Student: The target is a DUF3224 domain-containing protein from Aquimonas.

Target sequence: MRQPDGSRTFSADDAFRFAMRASALAVMLCAGAAMPARAADRPLKDSEMKTISGRFEVKLTPEPGELDAEGIASFRLDKRYEGALTAEAKGLMTAHHATIAGSAGYVAIERVRGTLDGRSGSFVLQHNGLMWGETRQLSIEVIPDSAEGELAGLRGRMGIRIEDGAHFYDFEYSLPTQ

Starting minibinder: MKELIKKIKRKFQILMLVMFGGGQTSEKGSKIEEEDDDIYYYNPTEEEFKEAQKELAELLKKLRKLQ

Computed backbone of the complex, before any changes:
């Protein structure tokens, strides 16, 4: 049902728009002398995204940890990406598996270094994963302003796809124009 | 109990490879833990994967009982 038009002197929607703009300005001012990163200032739009796909390999090396008895496991992460993203990655993973089979979670940070669609550089991915029953929730995103070299300003997210027992990445990304 | 924790981490390491996408065509159990610090491929059947998850859960229950 549409609301009446123009008969209200001030609406909650007007207050919301004002508060949103003021909040965004306050955030930039609260950052002080540091300029906000250009990549972080731009909304990620689907029409600006490119999607590439390829295979990857991953190696996990367990690291001893005092938190193992608390159910918090640590691993070193080494990856090799193939395809339009041709790169090697190094990172750290922290994970927990519950006492119910298949219930687990992890976080990871990895630096990816190599070539993306012919551009050389590096960037950092942040992982957040949860698994239980038949459910998987996975978020893998480029940390804004982590990219270097020809990839400066890179934004993106990565998905994992399994086909015939092989694992593929789908990397959606954008680079600043010009 | 160092051995129990080591066994748990080995199982978890293998399972995370499957969940995290370390697989290619049908090369299984590519690492023997005692020889290496790495495992980079494991492509189990669905039944093998579920059994490994159950085994890990039982090991974790044992660890919690000792705590």
């Amino acid at each position: 049902m549409r609301q009446p038009d123009g008969s209200r002197t001030f609406s909650a929607d007007d207050a919301f728009r004002f508060a949103m703009r003021a909040s965004a300005l306050a955030v930039m001012l609260c950052a002080g002398a540091a300029m906000p990163a250009r990549a972080a200032d731009r909304p990620l739009k689907d029409s600006e995204m490119k999607t590439i796909s390829g295979r990857f390999e991953v190696k996990l090396t367990p690291e001893p940890g005092e938190l193992d008895a608390e159910g918090i496991a640590s691993f070193r992460l080494d990856k090799r990406y193939e395809g339009a993203l041709t790169a090697e990655a190094k990172g750290l993973m922290t994970a927990h598996h519950a006492t119910i089979a298949g219930s687990a979670g992890y976080v990871a940070i990895e630096r990816v270094r190599g070539t993306l669609d012919g551009r050389s550089g590096s960037f950092v991915l942040q992982h957040n994963g949860l698994m239980w029953g038949e459910t998987r929730q996975l978020s893998i995103e480029v940390i804004p302003d982590s990219a270097e070299g020809e990839l400066a300003g890179l934004r993106g997210r990565m998905g994992i796809r399994i086909e015939d027992g092989a694992h593929f990445y789908d990397f959606e990304y954008s680079l600043p124009t010009q | 109990m160092k051995e129990l924790i080591k066994k748990i981490k080995r199982k978890f390491q293998i399972l995370m490879l499957v969940m995290f996408g370390g697989g290619q065509t049908s090369e299984k159990g590519s690492k023997i833990e005692e020889e290496d610090d790495d495992i980079y491929y494991y492509n189990p059947t669905e039944e093998e994967f579920k059994e490994a998850q159950k085994e890990l859960a039982e090991l974790l229950k044992k660890l919690r009982k000792l705590q």

All binding outcomes here are predicted from modeled complexes, not measured.

The first step is M16F, in the binder's first helix, where Met16 touches target Met93 and Tyr106. Predicted gain, loss, or wash?

Tutor: A wash. Phe16 meets the same residues, so either hydrophobic side chain seems to suit them. The starting design remains the template, our best so far.

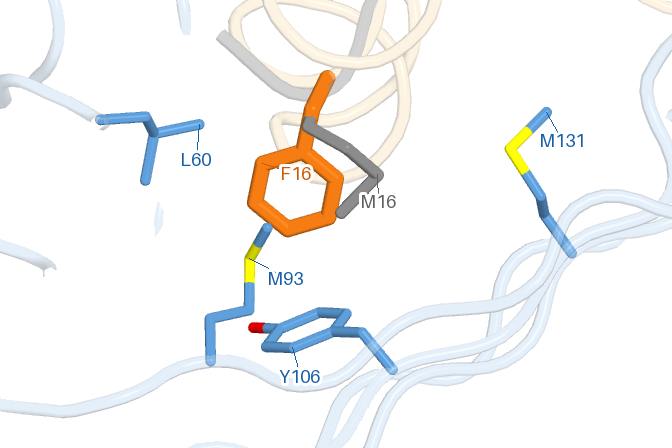
M16F, with the old side chain gray, the new one orange, and target residues, including Met93 and Tyr106, blue. Each close-up shows one of several predicted models, with close polar atoms joined by dashes; the text follows the consensus of the predictions, so the two can differ.

Student: Leu56, in the binder's second helix, rests against target His97. Is L56R likely to strengthen binding?

Tutor: No, it probably weakens it. No reliable binding arrangement emerges; perhaps a long, charged side chain fits poorly there.

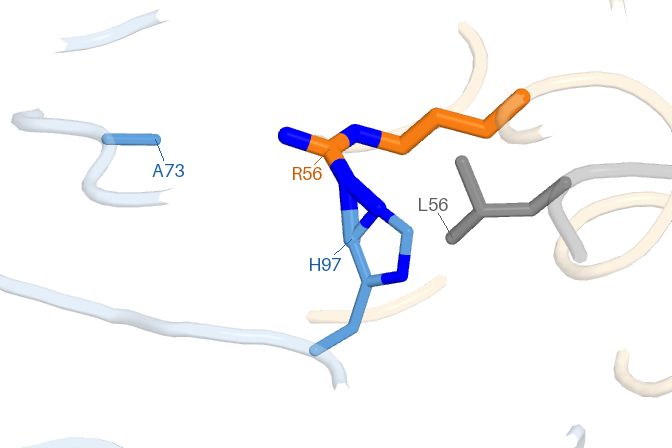
L56R near target Ala73 and His97.

Student: Binder Gln13 hydrogen-bonds to the target's Leu60 backbone and touches its Pro62 and Phe75. Does Q13E leave the target bound more firmly?

Tutor: Less firmly, by prediction, and the placement becomes uncertain. Glutamate lacks glutamine's side-chain hydrogen-bond donor, which that backbone contact may need.

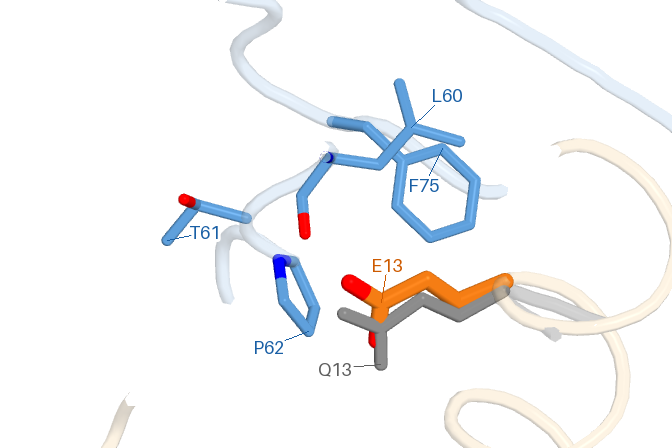
Q13E near target Leu60, Pro62 and Phe75.

Student: Binder Lys9 forms a salt bridge with target Asp68 and a hydrogen bond to the target's Glu63 backbone; the binder's loop residue Asn43 grazes target Gly165. Does K9R/N43L hold on as well?

Tutor: About as well, in the model. The binder shifts, Arg9 keeps the salt bridge but loses the backbone bond, and Leu43 meets target Ile162, Gly165 and His167. Gains and losses may cancel, and the template stays.

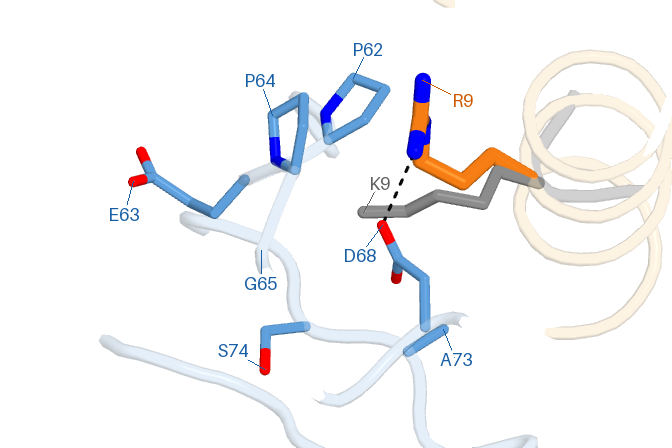
K9R near target Glu63, Pro64 and Asp68.

Student: Back to binder Met16, against target Met93 and Tyr106. Does M16K retain, exceed, or fall short of the template's predicted binding?

Tutor: It falls far short, with no dependable arrangement. Since methionine and phenylalanine both fit, burying a charge in this hydrophobic patch is the likely cost.

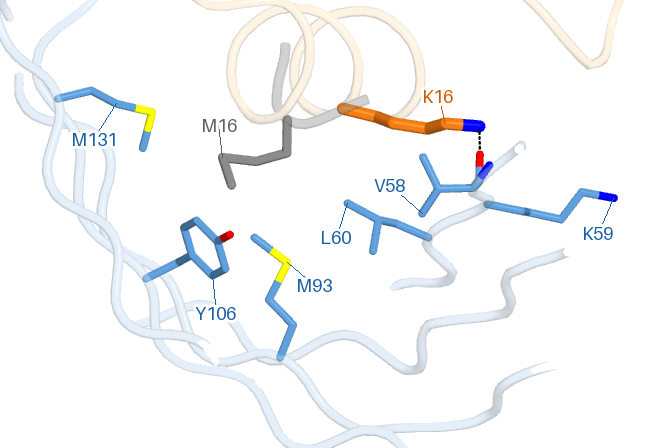
M16K near target Met93, Tyr106 and Met131.

Student: Q13F replaces the glutamine bonded to the target's Leu60 backbone. Predicted gain, loss, or wash?

Tutor: A loss, with the binder's position in doubt. Like glutamate, phenylalanine cannot donate a side-chain hydrogen bond, and its ring may also crowd the site.

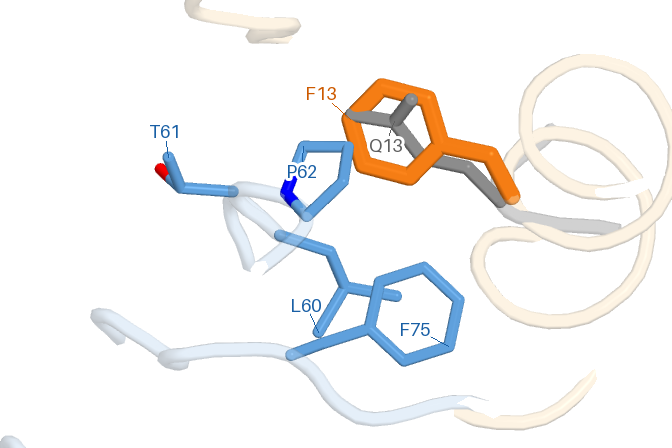
Q13F near target Leu60, Pro62 and Phe75.

Student: Is L56F, replacing the leucine against target His97, likely to strengthen binding?

Tutor: No, it probably weakens it, and again the complex is uncertain. Arginine and phenylalanine are both larger than leucine, suggesting limited room.

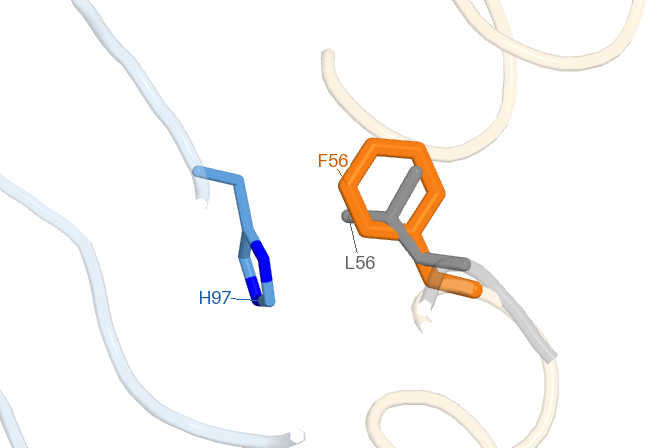
L56F beside target His97.

Student: M16F/G21Q changes the methionine against target Met93 and Tyr106, plus a first-helix glycine that only brushes target Phe56, Val58 and His167. Is the target bound more firmly?

Tutor: Yes, more firmly, by prediction, and this becomes the template. The binder shifts: Phe16 adds target Ala95, His96, Ala104 and Gly105, while Gln21 lies against target Val58 and His167. M16F alone was neutral, so the gain may come from Gln21 or from the pairing.

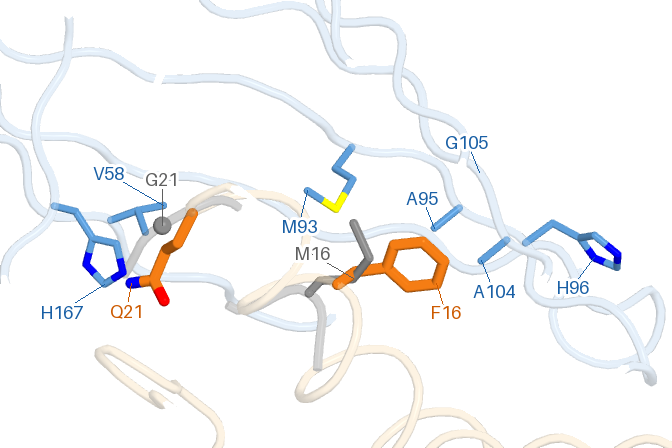
M16F/G21Q near target Val58, Met93, Ala95 and His167.

Student: In the binder's second strand, Asp38 forms a salt bridge with target Lys59 and a hydrogen bond to target Thr61. Binder Tyr41 touches target His167 and bonds to the target's Gly165 backbone. Does D38V/Y41A hold on as well?

Tutor: About as well, in the model, so the template stays. Val38 still touches Lys59, Ala41 makes no lasting contact, and the binder shifts. Those polar bonds appear dispensable, or the shift compensates.

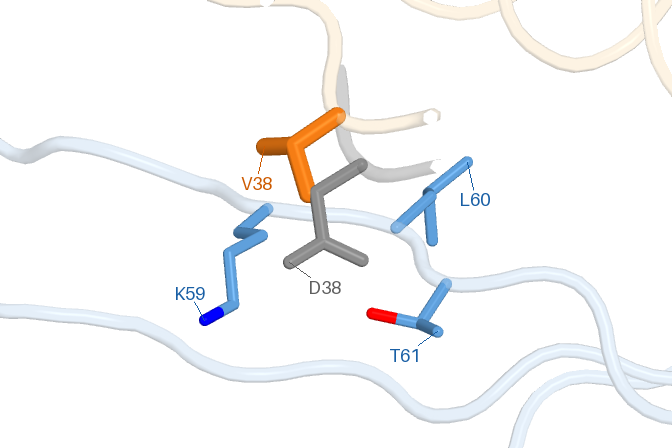
D38V near target Lys59 and Thr61.

Student: Phe20, in the binder's first helix, touches target Val58, Leu77, Lys79, Met93, Tyr106 and His127. Does F20L retain, exceed, or fall short of the template's predicted binding?

Tutor: It exceeds it and is carried forward. Leu20 gives up Lys79 and His127, keeps the rest and adds target Leu60. A smaller, branched side chain probably nests better among these hydrophobic residues.

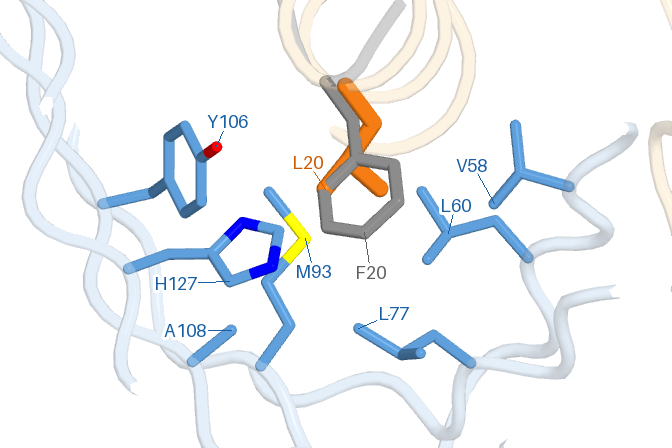
F20L near target Val58, Leu60, Leu77, Met93 and Tyr106.

Student: Now K9R alone, replacing the lysine that pairs with target Asp68 and bonds to the target's Glu63 backbone. Predicted gain, loss, or wash?

Tutor: A wash, so Lys9 stays. Arginine loses the backbone bond, reaches target Pro64 and keeps the salt bridge. Either positive side chain seems adequate.

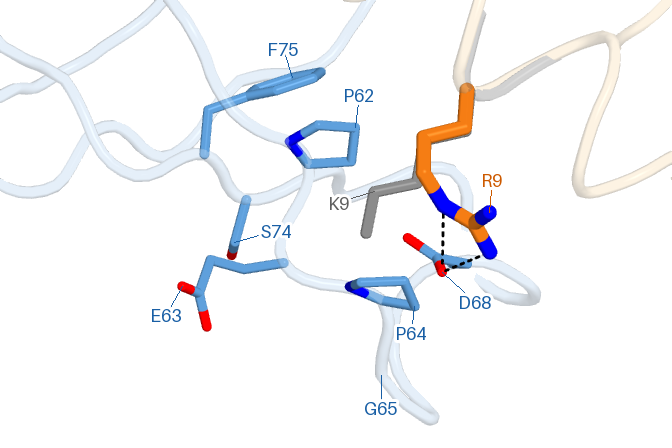
K9R near target Pro62, Pro64, Asp68 and Phe75.

Student: Binder Gln21 touches target Val58 and hydrogen-bonds to target His167. Is Q21E likely to strengthen binding?

Tutor: No, it probably weakens it greatly. Glu21 keeps those contacts, so they don't explain the drop, though binder Leu15 loses target His97 and Met131. Partly burying a negative charge may be the cost.

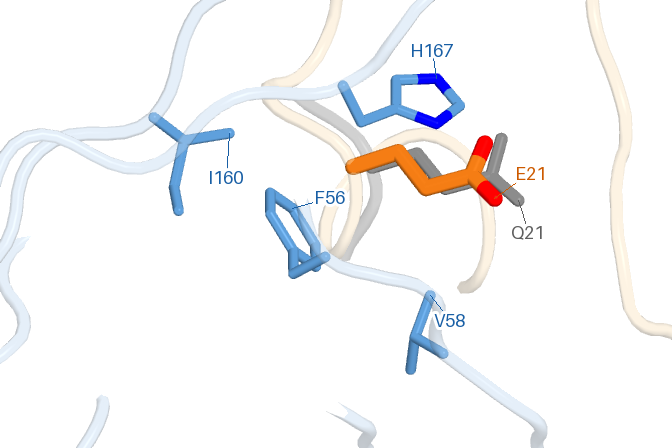
Q21E near target Val58 and His167.

Student: Phe12, in the binder's first helix, touches target Gly71, Ala73, Phe75, Ala95, His96 and His97. Does F12M leave the target bound more firmly?

Tutor: Yes, more firmly, by prediction, giving a new template. Met12 keeps only Ala73, Ala95 and His96. Perhaps the rigid ring was too bulky here.

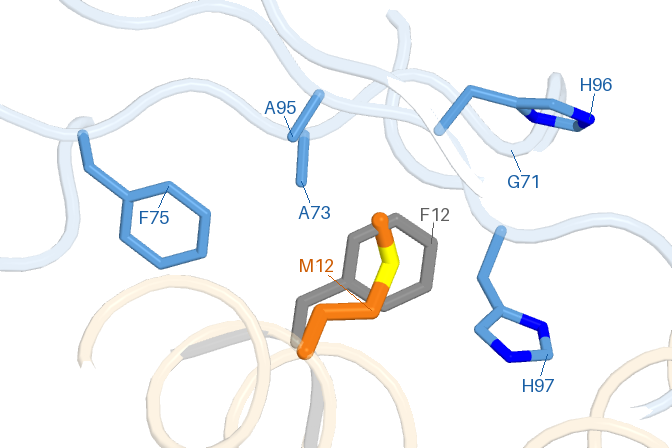
F12M near target Ala73, Phe75, Ala95 and His96.

Student: M12N replaces that methionine against target Ala73, Ala95 and His96. Does it hold on as well?

Tutor: Even better, in the model, and it becomes the template. Asn12 touches just target Phe75, while binder Met19 gains target Ala104 and Leu130, and the binder's Asp38 loses its salt bridge. The contacts don't clearly explain the gain, but less bulk at position 12 may let the helix settle.

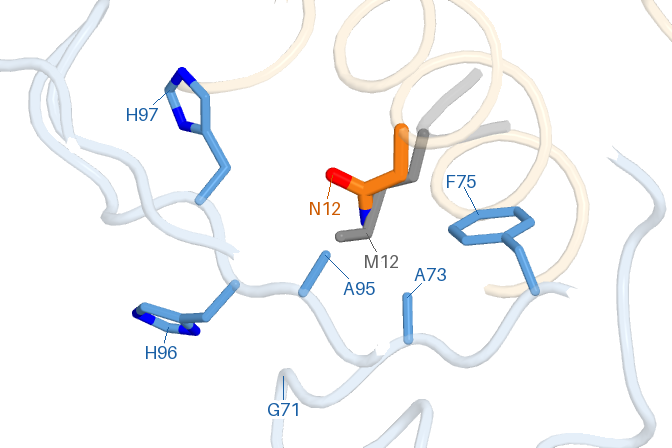
M12N near target Ala73, Phe75, Ala95 and His96.

Student: Glu35, in the binder's first strand, has no lasting target contact. Does E35D retain, exceed, or fall short of the template's predicted binding?

Tutor: It retains it, and the template stays. Asp35 makes no stable contact either, so shortening this acidic side chain probably matters little.

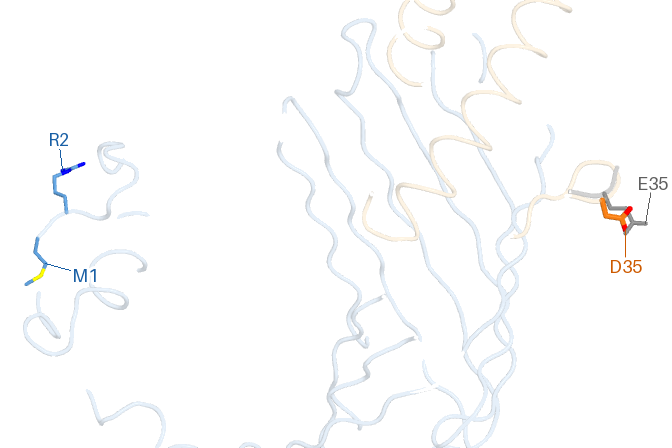
E35D with target Met1 and Arg2.

Student: Which design is best overall, and what does this target want?

Tutor: The best carries F12N/M16F/F20L/G21Q. It has a confidently modeled interface and is predicted to bind far better than the start.

Final sequence: MKELIKKIKRKNQILFLVMLQGGQTSEKGSKIEEEDDDIYYYNPTEEEFKEAQKELAELLKKLRKLQ

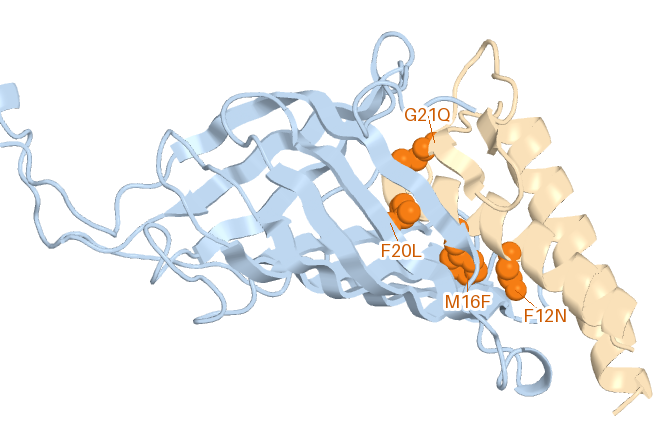
The final complex, with the target pale blue, the binder pale orange, and side chains that differ from the start as orange spheres.

Tutor: The predictions favor an interface carried largely by the binder's first helix. Position 16 needs a hydrophobic side chain against target Met93 and Tyr106, and leucine suits position 20 better than phenylalanine. Glutamine is favored at 13, bonding to the target's Leu60 backbone, and at 21, beside target His167. Position 12 prefers the smaller asparagine to methionine or phenylalanine, while lysine or arginine at 9 can pair with target Asp68. In the second helix, Leu56 suits target His97. Binder positions 35, 38, 41 and 43 seem more forgiving.

The predictions argue against lysine at 16, glutamate at 13 or 21, phenylalanine at 13, and larger side chains at 56.